Q: A phenylalanine sits beside a leucine on an otherwise rather acidic helix of the target, a winged helix-turn-helix protein from Amycolatopsis. The binder is a nanobody, numbered sequentially along its chain.

Target: MQITITPPLAPEDRLFLEDAAEGGALAHRARIVLLAAEGMAVKDIVTTLGVSKPTVILWRKRYAAEGIAGLADRPKPGRPRRVRPVVP

Starting nanobody: QVQLVESGGGLVQAGGSLRLSCTASGRLDDNYILAWFRQAPGKEREFLATVYVRNDRAYYMDSVKGRFTISRDKGKNTVYLQMDSLKPEDTAVYYCTANNVRRKSEKYWGQGTQVTVSS

Predicted structure:
């Protein structure tokens, strides 16, 4: 038996996720991760939180790849996309 | 960046107590999670306990729950691990960590402090 797919909650992340889940900009993202870690199916997370299925999948993927840092919006990157301002 | 220095390790008899300290240099704002890990010879690092700077809430692994207590001073640059009812199995190097929860960045680790529990 290879690696069993389980909700990927690193124990040290729990406090941040629980705090973020209480409110604020990251609340839905944190709630998605916490519910998934408890074994809730994607469709039930959608119903429970009133979020779209793509949203649930996105934030689970982000957390799995980057941990709690993946749940934050990237703070303003320092400059806009690859395009510099078109200034004559 | 953040530098972490652990202290307070040493030799203690089984059943005894020890208090570890971890002092951070640099800025630790409300976006940091502080944690204690340990690593015994030949074993992988083991997460023990964490505290969130923003609200001082703590979480413990079952292996140390009830025996270890994580706390911070009011200056918020020092985190402690109070270890009671120590067992020889607690012998390890203990590490403090700091992790920024808003940006993808490396987790910061201290150099470690040795705790040896004799029977």
């Amino acid at each position: 038996m290879q690696i069993t797919i389980t909700p990927p909650l690193a124990p040290e992340d729990r406090l941040f996720l629980e705090d973020a889940a209480e409110g604020g900009a990251l609340a839905h993202r944190a709630r998605i991760v916490l519910l998934a870690a408890e074994g809730m199916a994607v469709k039930d997370i959608v119903t429970t939180l009133g979020v779209s299925k793509p949203t649930v999948i996105l934030w689970r993927k982000r957390y799995a790849a980057e941990g709690i840092a993946g749940l934050a919006d990237r703070p303003k990157p320092g400059r806009p996309r690859r395009v510099r301002p078109v200034v004559p | 960046q953040v530098q972490l220095v652990e202290s307070g390790g040493g030799l203690v008899q089984a059943g005894g107590s020890l208090r570890l300290s971890c002092t951070a240099s640099g800025r630790l704002d409300d976006n940091y999670i502080l944690a204690w890990f340990r690593q015994a010879p030949g074993k992988e690092r083991e997460f023990l306990a964490t505290v969130y700077v923003r609200n001082d809430r703590a979480y413990y692994m079952d292996s140390v729950k009830g025996r270890f207590t994580i706390s911070r001073d009011k200056g918020k640059n020092t985190v402690y691990l109070q270890m009671d009812s120590l067992k020889p199995e607690d012998t390890a190097v203990y590490y403090c960590t700091a992790n920024n929860v808003r940006r993808k960045s490396e987790k910061y680790w201290g150099q470690g402090t040795q705790v040896t529990v004799s029977s």

How do the two fit together?

A: The starting design has no reliably predicted placement. Every structure and binding change here is computed, not measured. Each round mutates the template, meaning the best design so far.

Q: What does A58T do in the nanobody's CDR2?

A: It brings a predicted gain and joins the template. A pose is now defined, but Thr58 only grazes the target's Leu15, which hardly explains the improvement.

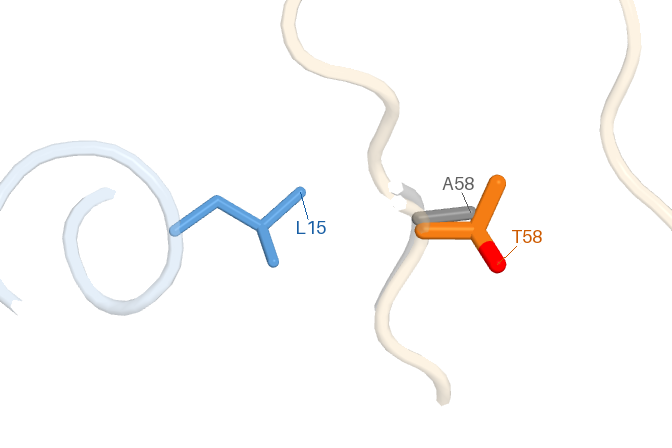
A58T near target Leu15, with the old side chain gray, the new one orange and target residues blue. Dashes in these pictures mark polar contacts in a single prediction; the text goes by what most predictions agree on, which may be fewer bonds.

Q: And Y52P, in the same loop?

A: Predicted binding is far weaker. Tyr52 lies against the target's Leu15, Phe16 and Asp19, whereas the proline variant cannot be placed reliably. Proline removes the aromatic ring and may also distort the loop.

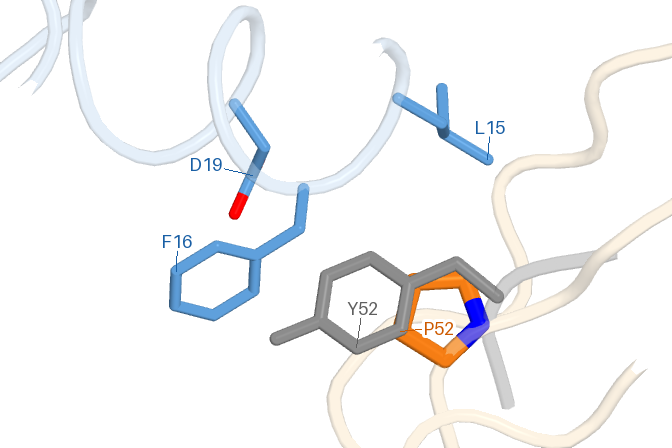
Y52P with target Leu15, Phe16 and Asp19.

Q: What about T58M?

A: It is predicted to be harmless but no help, so threonine stays. Methionine, although longer, only brushes target Leu15, just as threonine does.

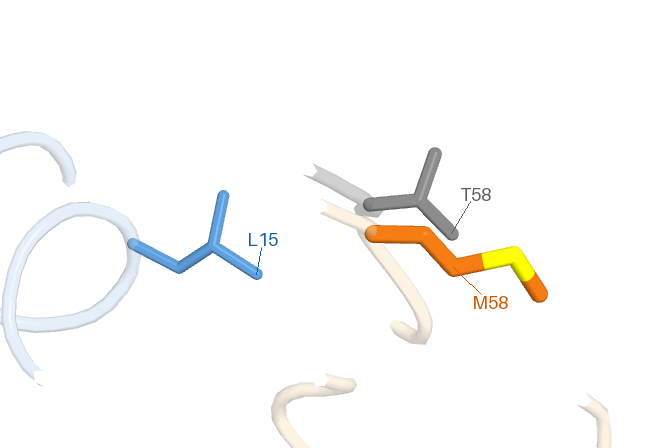
T58M beside target Leu15.

Q: How does Y52K fare?

A: It gives a predicted loss. Tyrosine's contacts give way to an uncertain pose. Lysine could in principle pair with target Asp19, but its charge probably sits poorly against the hydrophobic Leu15 and Phe16.

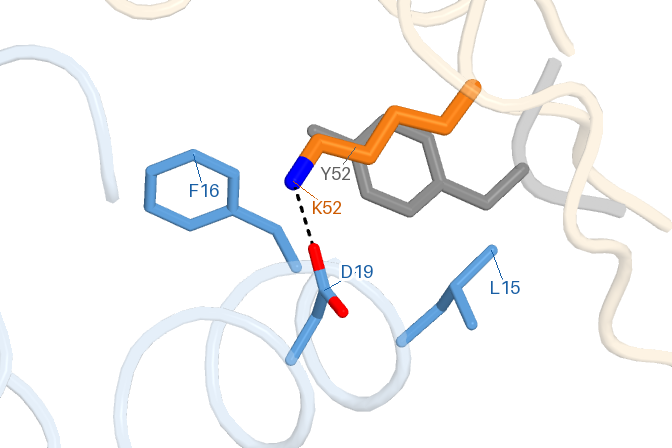
Y52K with target Leu15, Phe16 and Asp19.

Q: What happens with R57K, also in CDR2?

A: Predicted binding is about the same, and the template keeps arginine. Arg57 forms salt bridges with the target's Glu18 and Glu22, while lysine merely skims Leu15, so those particular bridges seem dispensable.

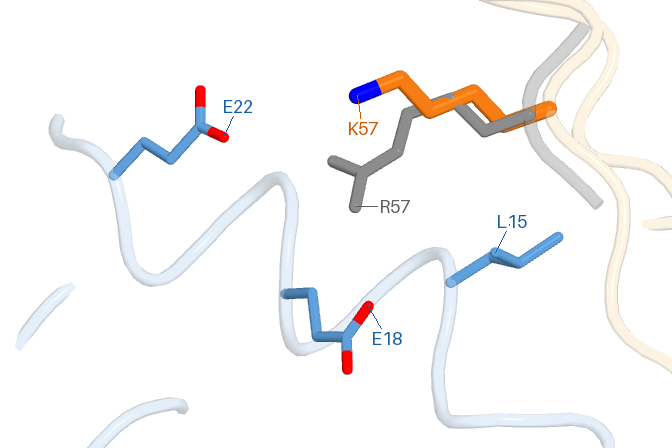
R57K with target Leu15, Glu18 and Glu22.

Q: And N99Y, over in CDR3?

A: The modelled interface is no better or worse, so Asn99 stays. Its faint contact with target Asp13 is replaced by tyrosine resting against Ile68, and the binder's Lys107 gains packing against target Glu12. The added contacts bring no evident advantage.

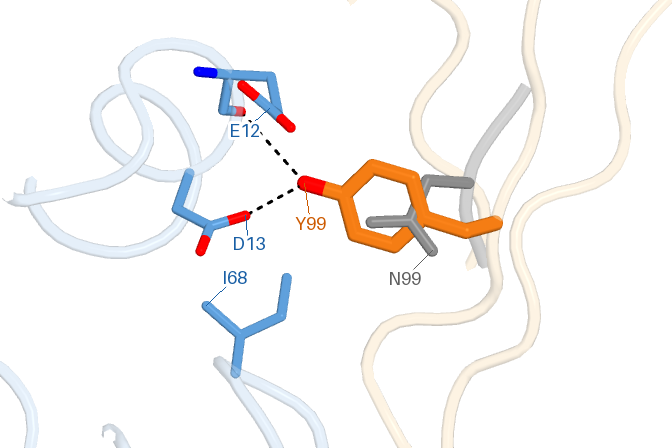
N99Y with target Glu12, Asp13 and Ile68.

Q: What does R57Y do?

A: It is predicted to be harmful. Arginine's bridges to target Glu18 and Glu22 go, and no dependable pose remains. Since lysine is tolerated, a positive or flexible side chain may be what suits this acidic stretch.

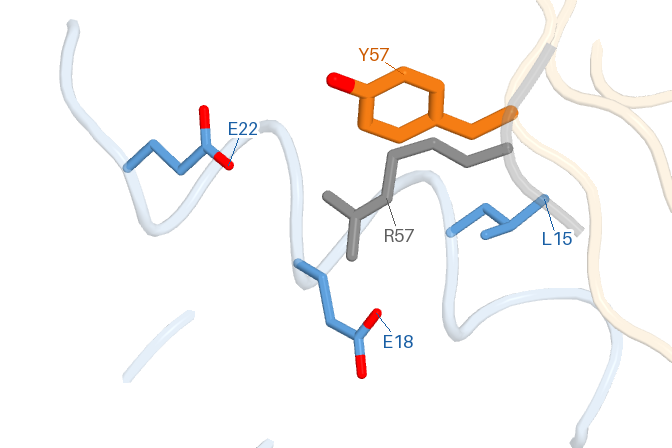
R57Y with target Leu15, Glu18 and Glu22.

Q: How about Y52N?

A: The prediction is essentially unchanged, and tyrosine stays. Asparagine keeps contact with target Leu15, loses Phe16 and hydrogen-bonds to Asp19, while the binder's Arg54 loses its salt bridge to that aspartate. The new bond may offset the losses.

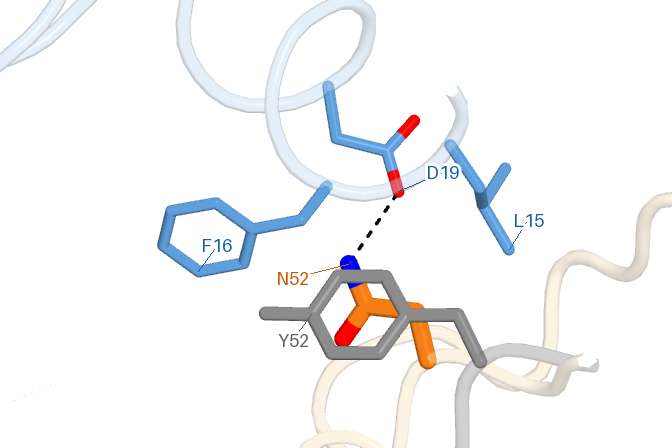
Y52N with target Leu15, Phe16 and Asp19.

Q: And T58V?

A: There is no predicted gain or loss, so it is not adopted. Valine resembles threonine in shape and has the same glancing contact with target Leu15, suggesting that the hydroxyl is unnecessary.

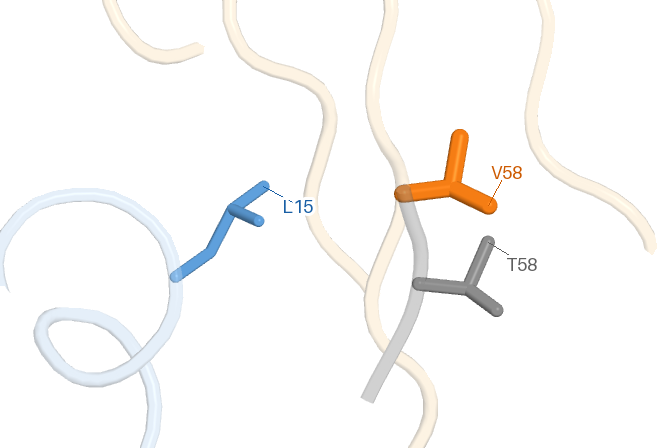
T58V beside target Leu15.

Q: What comes of I33A, in CDR1?

A: The modelled interface deteriorates sharply. Ile33 presses against the target's Phe16, and with alanine the binder has no clear placement. A lone methyl group is probably too short to cover that ring.

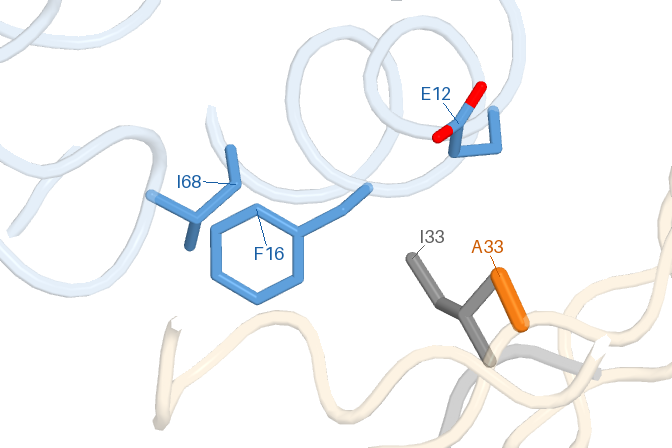
I33A with target Glu12, Phe16 and Ile68.

Q: Back in CDR2, what about R54F?

A: Predicted binding is weaker. Arg54 makes a salt bridge with target Asp19, which phenylalanine cannot do, and the pose becomes uncertain. A nonpolar ring is probably a poor partner for that carboxylate.

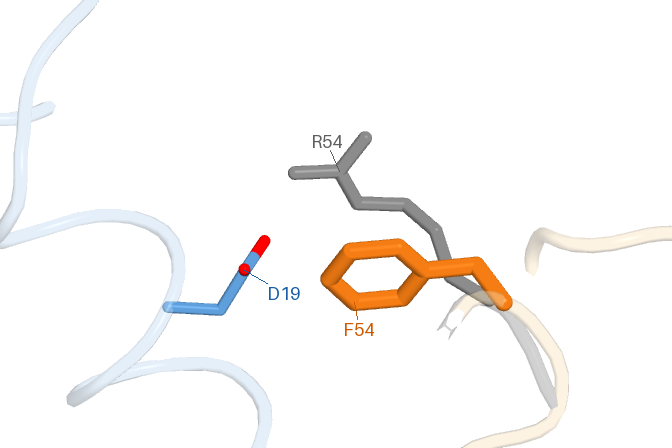
R54F with target Asp19, the variant laid onto the earlier design's pose.

Q: How does Y52L fare?

A: It brings a large predicted gain and enters the template. Leucine meets the same target residues as tyrosine: Leu15, Phe16 and Asp19. Elsewhere, the binder's Arg57 settles against target Leu15, while its Lys107 loses a salt bridge to target Glu12. A compact hydrophobic side chain may fit more snugly than the bulky tyrosine, without asparagine's polarity, lysine's charge or proline's backbone constraint.

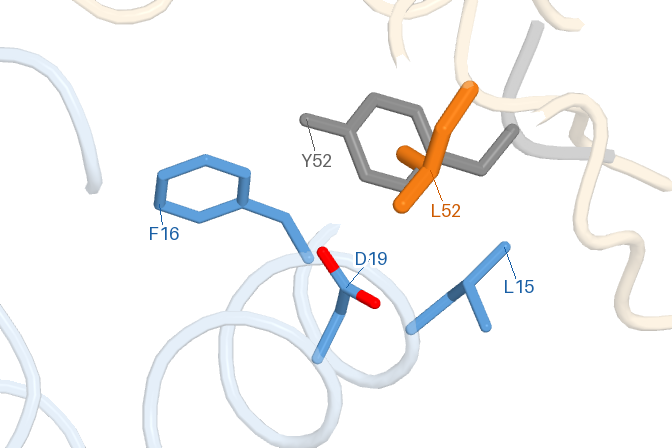
Y52L with target Leu15, Phe16 and Asp19.

Q: What does K104R do in CDR3?

A: It is predicted to be neutral, so lysine remains. Both long, positive side chains lie against target Glu66, and they appear interchangeable there.

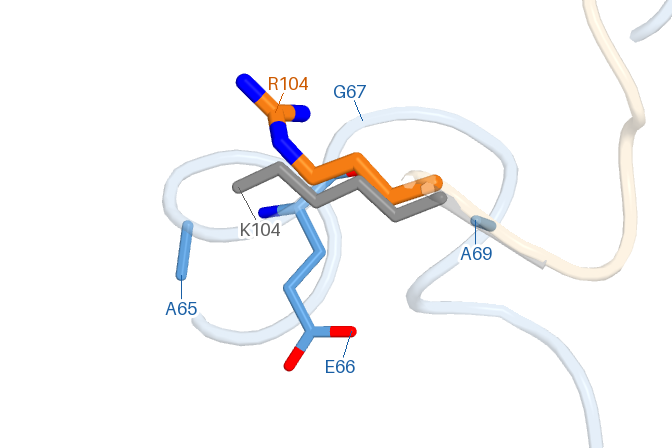
K104R with target Ala65, Glu66, Gly67 and Ala69.

Q: And Y59R, in CDR2?

A: The modelled interface improves, and the mutation is carried forward. Tyr59 rests on target Leu15. Arginine keeps that contact, lies along Arg14 and hydrogen-bonds to the backbone of Pro11, both on the target. The bridge from binder Lys107 to target Glu12 also returns. Together these apparently outweigh the repulsion expected from Arg14's nearby positive charge.

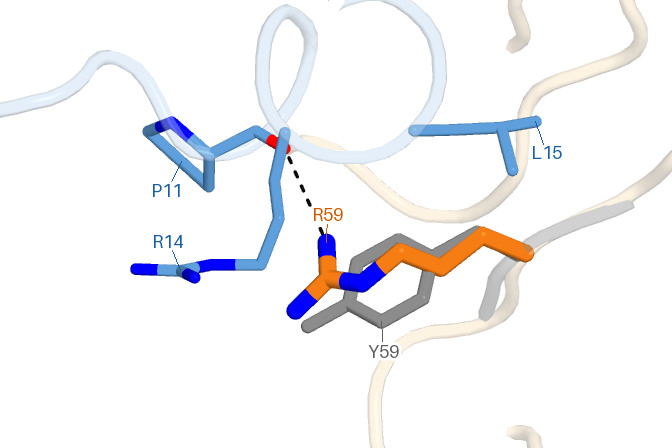
Y59R with target Pro11, Arg14 and Leu15.

Q: What happens with K107R, in CDR3?

A: Predicted binding holds level, and lysine stays. Its salt bridge to target Glu12 gives way to marginal contacts with Glu12 and Asp13, so that bridge seems to contribute little.

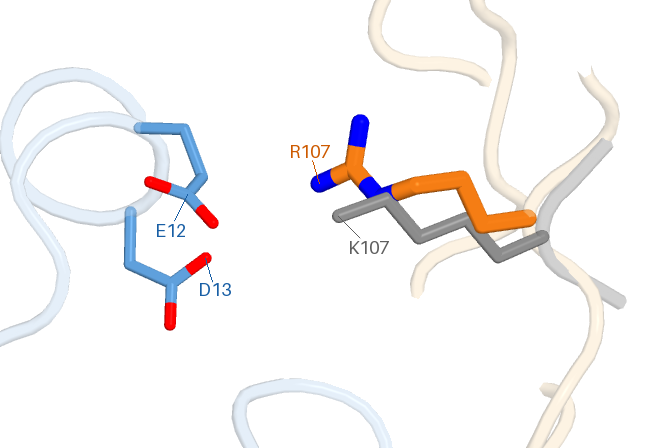
K107R with target Glu12 and Asp13.

Q: How about N99R?

A: This round gives a large predicted loss. Asn99 has no consistent target contact in this template. Arginine bridges to the target's Glu18 and Asp19 and hydrogen-bonds to the Leu15 backbone, but in a different binding pose. Those attractive contacts probably come at the cost of a better overall arrangement.

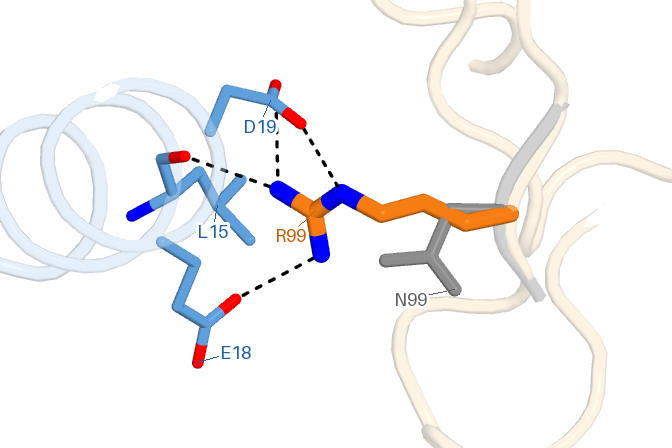
N99R with target Leu15, Glu18 and Asp19, the old binder laid onto the new pose.

Q: And V101L, in the same loop?

A: It is predicted to be harmful. Valine and leucine both sit against the target's Phe16 and Ile68, so the contacts do not explain the difference. The longer side chain may crowd the space.

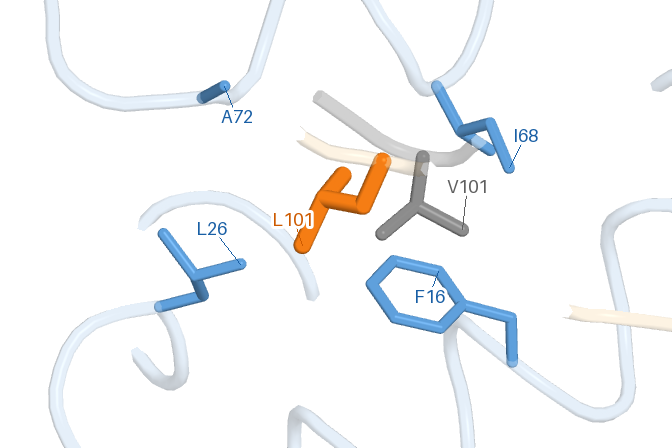
V101L with target Phe16, Leu26, Ile68 and Ala72.

Q: Which design comes out best overall?

A: The one carrying A58T, Y52L and Y59R. Its predicted binding is far stronger than the starting design's, and its interface is modelled with confidence.

Final nanobody: QVQLVESGGGLVQAGGSLRLSCTASGRLDDNYILAWFRQAPGKEREFLATVLVRNDRTRYMDSVKGRFTISRDKGKNTVYLQMDSLKPEDTAVYYCTANNVRRKSEKYWGQGTQVTVSS

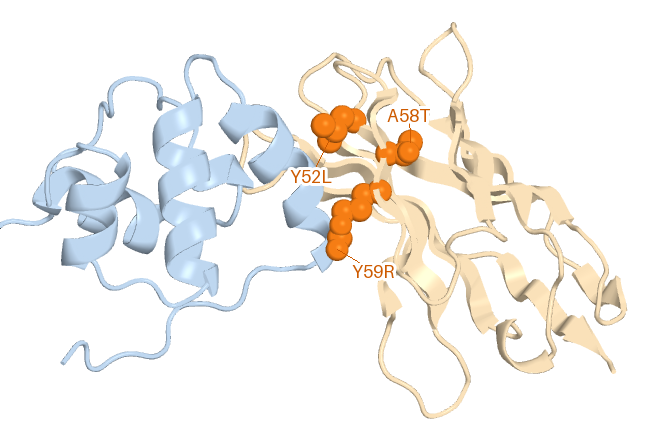
The whole final complex, with the target pale blue, the binder pale orange and side chains that differ from the start as orange spheres.

Q: What does this target want from a binder?

A: The predictions favor closely fitted hydrophobic side chains over the target's Leu15 and Phe16, supplied by the binder's Leu52, Ile33 and Val101. Around them, they favor positive residues facing the acidic rim: binder Arg54 pairs with target Asp19, and Arg57 with Asp19 and Glu22, though lysine serves as well at 57 in an earlier template. At binder position 59, arginine is preferred to tyrosine and reaches the target's backbone.

Position 58 does better with threonine than alanine and also accepts valine or methionine, while 104 and 107 take lysine or arginine. The binder's framework residues Phe37, Phe47 and Met61 cover target Pro11 and Glu12, and its Thr50 and Asn55 meet Leu15 and Asp19, but no round tests their importance.

The predictions argue against proline or lysine at 52, shrinking 33 to alanine, lengthening 101 to leucine, swapping the charges at 54 or 57 for aromatic rings, and putting arginine at 99.